# Antibody Fv variants against a Saccharopolyspora phosphopantetheine attachment site

The starting design is an antibody Fv modelled against a phosphopantetheine attachment site from Saccharopolyspora.

Target sequence: MRNETALHEIFRGLGVADEEIQADTRLQADLGLDSTEITALELELERRFGVRIDLWSAADFSVADLDVLIEGR

Starting design: VH: EVQLVQSGAEVKKPGESLKISCKGSGYTSTKYWIGWVRQMPGKGLEWMGDINPKVNYIYYSEKFKVQVTISADKSISTAYLQWSSLKASDTAMYYCARGSDDVPYAYDYWGQGTLVTVSS VL: DIVMTQTPLSLSVTPGQPASISCRSSQSLLVEGGENFFHWYLQKPGQSPQLLIYEASNRYEGVPDRFSGSGSGTDFTLKISRVEAEDVGVYYCMQNLYELPTFGQGTKVEIK

Folding the sequences together gives this model.
Amino acid sequence: MRNETALHEIFRGLGVADEEIQADTRLQADLGLDSTEITALELELERRFGVRIDLWSAADFSVADLDVLIEGR
Amino acid sequence: EVQLVQSGAEVKKPGESLKISCKGSGYTSTKYWIGWVRQMPGKGLEWMGDINPKVNYIYYSEKFKVQVTISADKSISTAYLQWSSLKASDTAMYYCARGSDDVPYAYDYWGQGTLVTVSS
Amino acid sequence: DIVMTQTPLSLSVTPGQPASISCRSSQSLLVEGGENFFHWYLQKPGQSPQLLIYEASNRYEGVPDRFSGSGSGTDFTLKISRVEAEDVGVYYCMQNLYELPTFGQGTKVEIK
């Protein structure tokens, strides 16, 4: 994934180590990100990849889902 | 060969529901976004929304957000555009189009269009 | 919404002569990384739209080299070096910043 390094940098900024992240890791259920942390993630995704994604109210997305949503950015 | 084949023309009355379809072939349908575009008679193109069938994430145009529902059935490579209650102002040609990683953020293949006519 | 404004809205061209179409966006279409989220489409009479130019300047597969795109940020231009009869139709610009596309009004190109 060409965006893997950038995603890992964003997660490190939220206090999530690279070792905690796998393709099927869920943002809320597995990483325990709260609404404030999800908002920070959304803002970083917009800044780095130019996407506006609602990650909190739609579904509990996995890291692989994020890769799909930002693919080609 | 990549193809998007849309369901046939529809003649409806105000207040009726409608679901039109866009079936993709010749590519891995879960890898690509499908967009819906309206063209009113004699008018330009208006984006309505996009769906990613793999993650079932949908972007809606604010204009159309409460007017239509976009969905997909990835098992048959088909996206849908749906109205619960048609209005005469919904009379238009509706296109589906494929968003591609190969030509980033552009629609590289388009369906043939579905003409929807809503009249009393 | 990002507003896309095309000029002219209509263009009548003698065969073999050049044509130029402008599109201006209400805000910059550049993001970090230097890419323009800007594209050109042609809709020939009675047909679905077709992609001509993606990311401002890249010709799509099968598009003749008489078509060229240029511009960056807010101002974009499509040029046809020698208009042919098959080039008639309506040309649309489109932006896709933030996955929220908008189209210009269209420029109708006719042969006189």

All structures and binding outcomes here are computed, not measured. Numbering is sequential along each chain, with no antibody scheme applied.

The heavy chain covers a largely hydrophobic patch, target I53, F61, V68 and L69, using its W33, K54, V55 and Y57. Heavy-chain Y57, Y59 and Y105 hydrogen-bond to the target's backbone. Light-chain Y98 lies across target E46, G50 and R52, while light-chain E32 and E99 form salt bridges with target R47 and R73, respectively. Each round modifies the running best, and only improvements carry forward.

## 1. Light-chain N36K

Light-chain N36, in CDR-L1, has no steady target contact. The predicted outcome of N36K is essentially no change in binding. Lysine finds no partner either, which may explain why the added charge is tolerated.

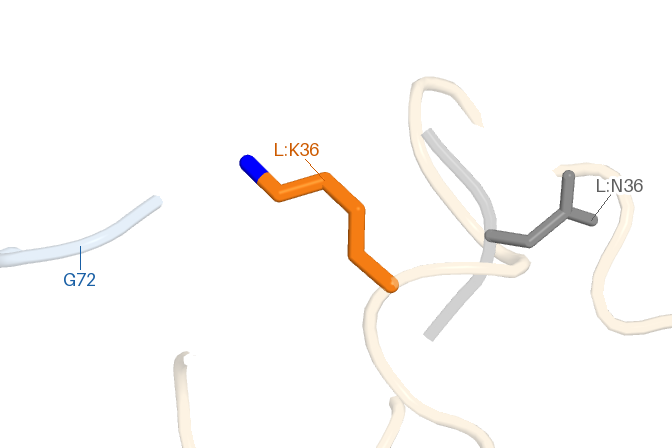
Light-chain N36K near target G72, with the old side chain gray, the new one orange and the target blue. The close-ups each come from a single predicted structure, whose polar contacts are dashed; the text follows the consensus of the predictions, so the two can differ.

## 2. Heavy-chain Y57H

Heavy-chain Y57, in CDR-H2, rests against target I53, F61 and L69 and hydrogen-bonds to the backbone of target D54. With histidine here, the predicted hold is looser. No reliable pose emerges, but the smaller, more polar ring probably covers the hydrophobic patch poorly.

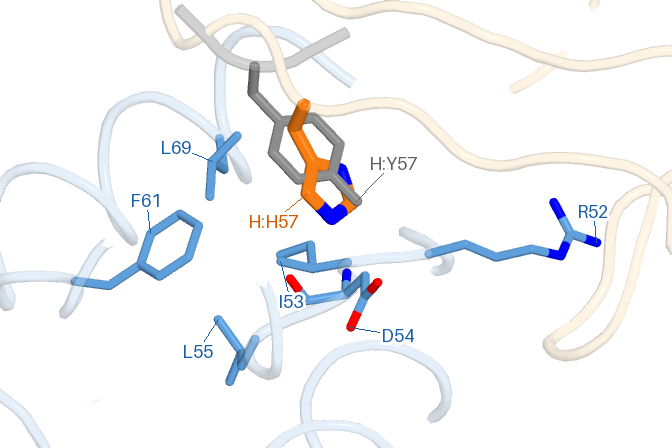
Heavy-chain Y57H with target I53, D54, F61 and L69.

## 3. Light-chain Y98K

Light-chain Y98, in CDR-L3, contacts target E46, G50 and R52. For the Y98K variant, binding is predicted to deteriorate. Its placement is uncertain. Lysine lacks a flat face to lay over the glycine and may be repelled by target R52.

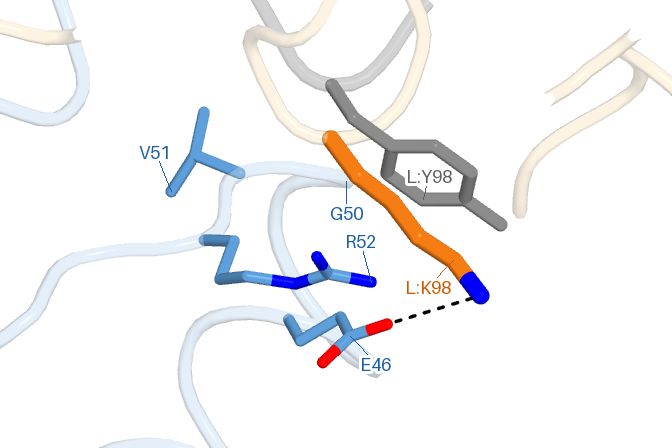
Light-chain Y98K with target E46, G50 and R52.

## 4. Heavy-chain Y105F

Heavy-chain Y105, in CDR-H3, lies against target G72 and R73 and hydrogen-bonds to their backbone. Grafting Y105F onto the running best leaves its predicted grip about the same. Phenylalanine still touches target R73 but makes neither bond, suggesting that the hydroxyl is dispensable.

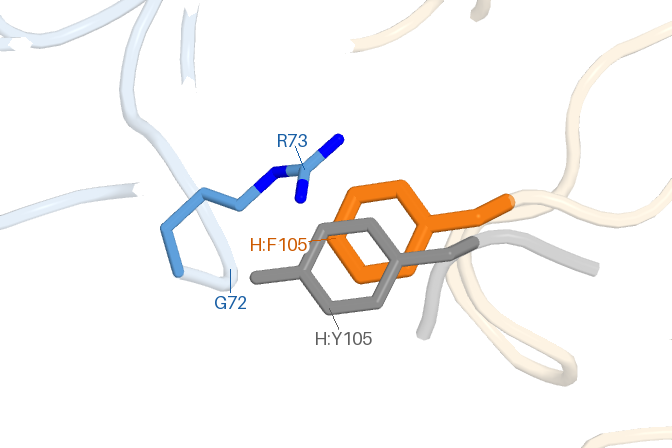
Heavy-chain Y105F beside target G72 and R73.

## 5. Heavy-chain K54V

Heavy-chain K54, in CDR-H2, leans on target V68. With valine in place, the binder is expected to bind about as well. That contact disappears, perhaps offset by gains elsewhere, including salt bridges from heavy-chain K31 to target E71 and light-chain E35 to target R2.

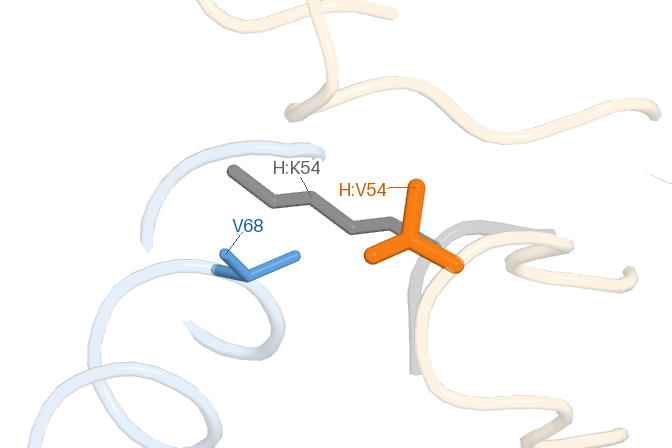
Heavy-chain K54V beside target V68.

## 6. Heavy-chain V55K

Heavy-chain V55, in CDR-H2, sits on a target helix at D65, V68 and L69. The predicted outcome of V55K is a loss of binding strength. The complex has no dependable pose. Burying a charge against hydrophobic residues likely costs more than pairing with target D65 could repay.

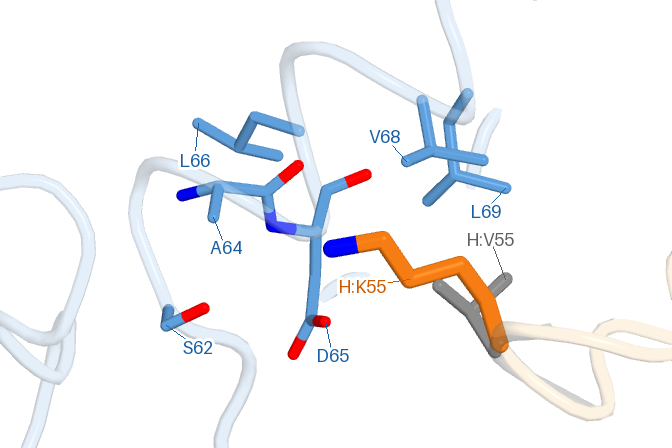
Heavy-chain V55K overlaid on the earlier pose, with target D65, V68 and L69.

## 7. Heavy-chain Y59R

Heavy-chain Y59, in CDR-H2, touches target R52 and hydrogen-bonds to its backbone. After the swap to arginine, the computed hold is neither clearly tighter nor looser. Arginine sits against the like-charged target R73, which loses its salt bridge to light-chain E99. New contacts from heavy-chain W33 to target E71 and R73 may compensate.

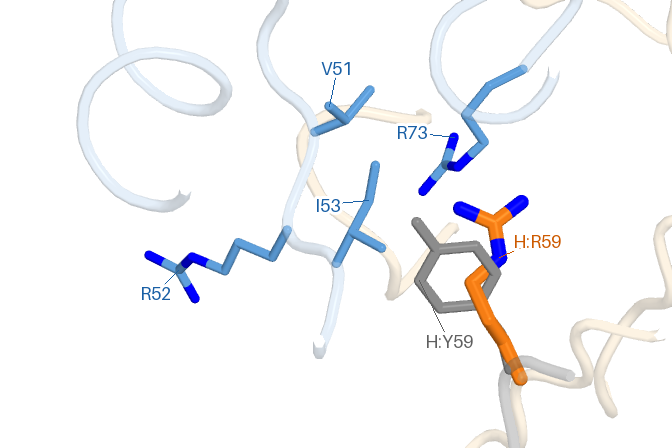
Heavy-chain Y59R with target R52 and R73.

## 8. Heavy-chain Y105R

Arginine replaces the heavy-chain tyrosine that bonds to target G72 and R73. For this variant, modelled binding persists roughly unchanged. Arginine bonds to the backbone of target F49 and G50 instead, apparently an even trade.

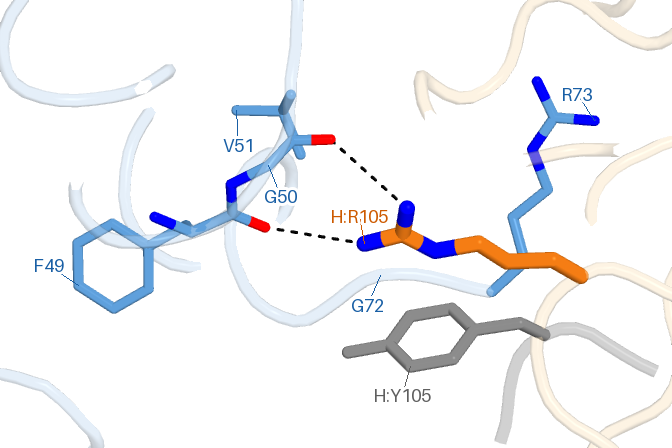
Heavy-chain Y105R with target F49, G50, G72 and R73.

## 9. Heavy-chain Y57F

Heavy-chain Y57 both covers the hydrophobic patch and bonds to the backbone of target D54. Putting phenylalanine here loosens the predicted grip. The pose is unresolved, but only the hydroxyl is removed, so its hydrogen bond probably matters. Histidine may likewise be too short to make that bond.

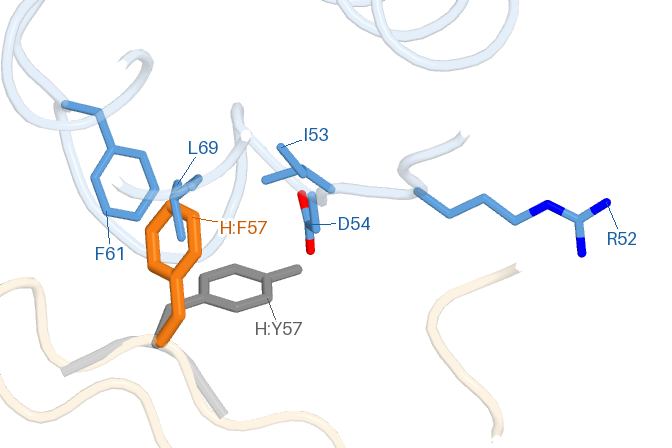
Heavy-chain Y57F overlaid on the earlier pose, with target I53, D54, F61 and L69.

## 10. Heavy-chain K54E and Y105K, light-chain N36K

Heavy-chain K54 touches target V68, heavy-chain Y105 engages target G72 and R73, and light-chain N36 has no steady partner. With all three swaps in place, the binder is expected to bind better, and it becomes the running best.

Heavy-chain K105 hydrogen-bonds to the backbone of target I70 and pairs backbone to backbone with target R73. The other two new residues make no lasting contact, while heavy-chain D50 gains a salt bridge to target R73. This round alone cannot apportion the credit.

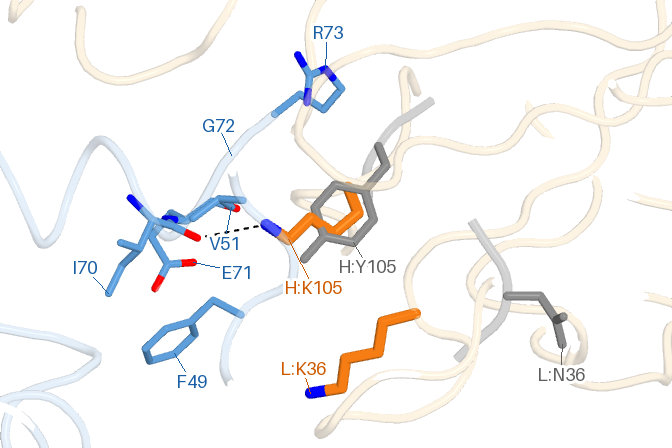
Heavy-chain Y105K and light-chain N36K with target I70, G72 and R73.

## 11. Heavy-chain K105Y

Heavy-chain K105, bonded to target I70 and R73, reverts to tyrosine. The predicted outcome is a large loss in binding, with no trustworthy pose. Lysine therefore matters alongside the other two swaps, possibly because its amine suits the exposed carbonyls at the end of the target helix. Since the start accommodates tyrosine, phenylalanine or arginine, the preference may depend on context.

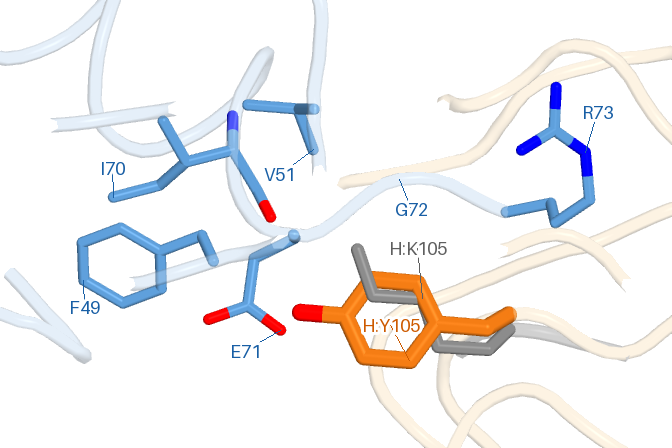
Heavy-chain K105Y overlaid on the earlier pose, with target I70, G72 and R73.

## 12. Heavy-chain Y59F, light-chain L97I and Y98H

Heavy-chain Y59 bonds to target R52. Light-chain L97 and Y98 both cover target G50, and the tyrosine also reaches target E46 and R52. The modelled effect of these swaps is a looser hold, and the new contacts cannot be placed reliably. The missing hydroxyl, altered branching or smaller ring could each contribute.

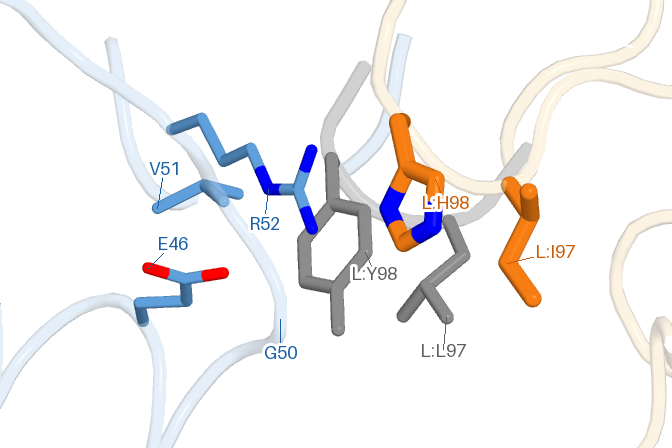
Light-chain L97I and Y98H with target E46, G50 and R52.

## 13. Heavy-chain W33F and D101E, light-chain E99G

Heavy-chain W33, in CDR-H1, contacts target L69 and R73. Heavy-chain D101 and light-chain E99 form salt bridges with target R2 and R73, respectively. For this variant, predicted binding deteriorates sharply, leaving no clear pose. Shrinking the ring, lengthening one acid and removing the other may disturb both packing and charge pairing, but no swap is isolated.

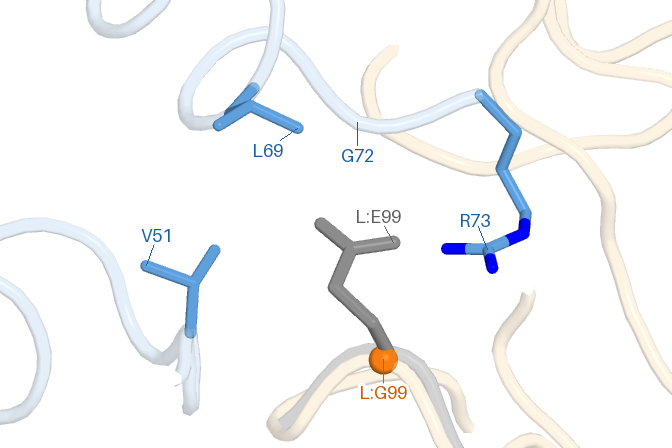
Light-chain E99G overlaid on the earlier pose, with target V51 and R73.

## 14. Heavy-chain Y32Q

Heavy-chain Y32, in CDR-H1, makes no steady target contact. Grafting Y32Q onto the running best greatly improves its predicted grip, and the swap is kept. Glutamine has no steady partner either, but heavy-chain E54 now meets target V68 and heavy-chain V55 reaches target F61. The effect seems indirect, perhaps through better seating of CDR-H2.

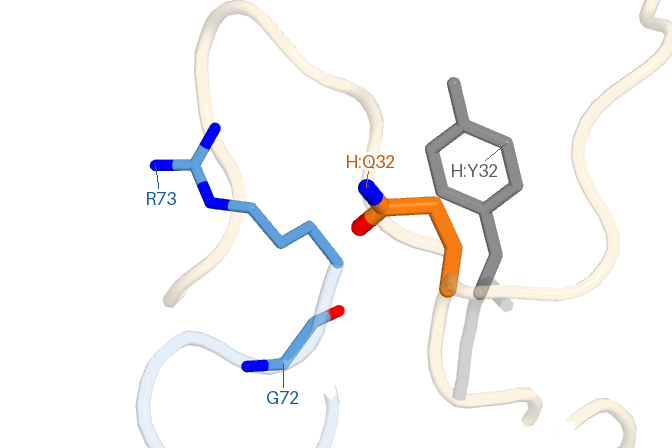
Heavy-chain Y32Q with target G72 and R73.

## 15. Light-chain G34E

Light-chain G34, in CDR-L1, has no regular contact with the target. With glutamate in place, the binder is expected to bind better, so the swap carries forward. The new residue also lacks a partner, though nearby light-chain E32 now touches target R48. Extra negative charge may suit this arginine-rich region, or replacing glycine may steady the loop.

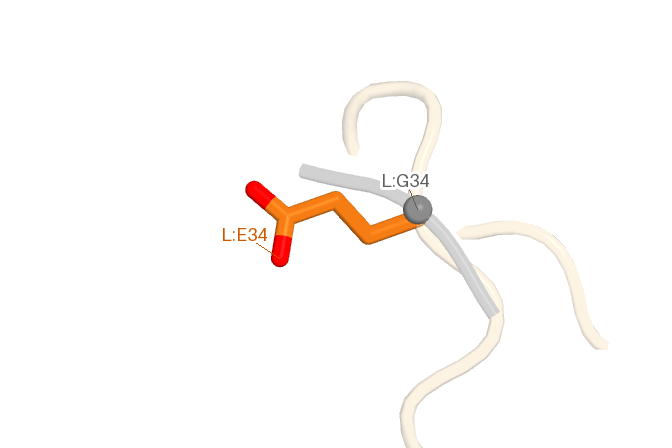
Light-chain G34E, with no target residue close enough to draw.

## 16. Light-chain A56V

Light-chain A56, in CDR-L2, lies away from the target. The computed outcome of A56V is no real change in binding, and alanine stays. Valine is also out of reach. Heavy-chain K105 loses its bond to target I70, so that bond alone is unlikely to explain the lysine's value.

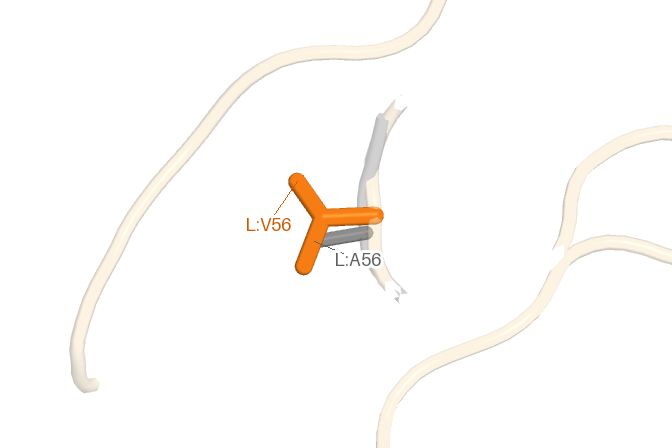
Light-chain A56V, with no target residue nearby.

## 17. Heavy-chain D108V

Heavy-chain D108, at the base of CDR-H3, has no steady target contact. With valine here, the predicted hold is tighter, giving a new running best. Valine stays clear of the target, but target R73 leaves heavy-chain W33 and gains contacts with heavy-chain K31, D101 and P104. Removing the charge may reshape the loop around the target's tail.

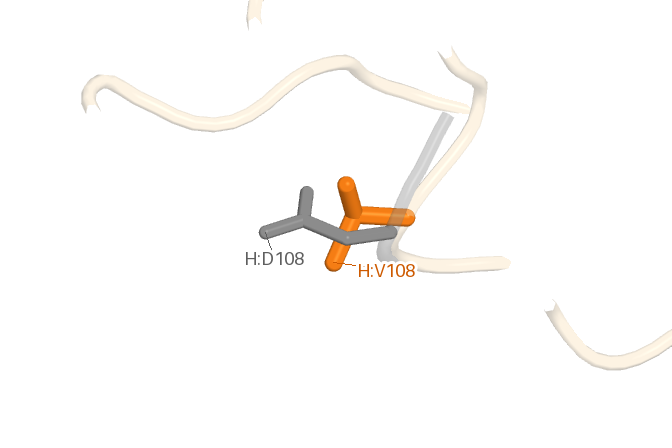
Heavy-chain D108V, with no target residue in drawing range.

## 18. Light-chain L97S

Light-chain L97, in CDR-L3, rests on target G50. For the L97S variant, binding is predicted to deteriorate greatly, so leucine stays. Serine only grazes the glycine, and heavy-chain N52 and Y59 lose their packing against target L69 and R52, respectively. Leucine's bulk probably helps seat the wider interface.

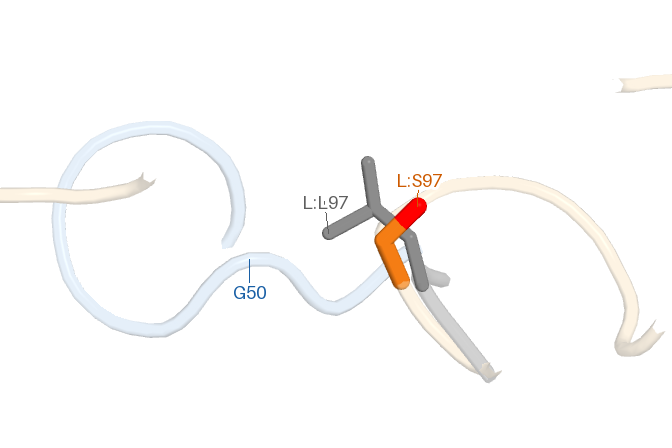
Light-chain L97S beside target G50.

## The overall best and what the predictions favor

The best design comes from round 17 and is predicted to bind far better than the start, with a confidently modelled interface. It carries heavy-chain Y32Q, K54E, Y105K and D108V, plus light-chain G34E and N36K.

Final design: VH: EVQLVQSGAEVKKPGESLKISCKGSGYTSTKQWIGWVRQMPGKGLEWMGDINPEVNYIYYSEKFKVQVTISADKSISTAYLQWSSLKASDTAMYYCARGSDDVPKAYVYWGQGTLVTVSS VL: DIVMTQTPLSLSVTPGQPASISCRSSQSLLVEGEEKFFHWYLQKPGQSPQLLIYEASNRYEGVPDRFSGSGSGTDFTLKISRVEAEDVGVYYCMQNLYELPTFGQGTKVEIK

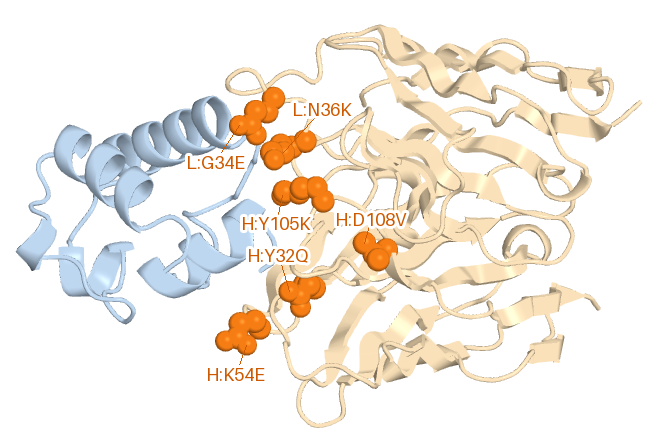
The whole final complex, with the target pale blue, the binder pale orange and side chains that differ from the start as orange spheres.

The predictions favor two anchors. On the target's I53, F61, V68 and L69 patch, they prefer a compact hydrophobic residue at heavy-chain 55 and tyrosine at heavy-chain 57, its hydroxyl reaching the target backbone. Over target G50, they prefer a bulky aliphatic residue at light-chain 97 and a broad aromatic ring at light-chain 98.

Around these anchors, lysine is favored at heavy-chain 105 in the later designs, and acids at heavy-chain 101 and light-chain 32 pair with target arginines. Positions without direct contact matter too: glutamine at heavy-chain 32, valine at heavy-chain 108 and glutamate at light-chain 34 each improve predicted binding. The swaps to avoid are those that put lysine at heavy-chain 55 or light-chain 98, shrink light-chain L97 to a small polar residue, or take the hydroxyl from heavy-chain Y57.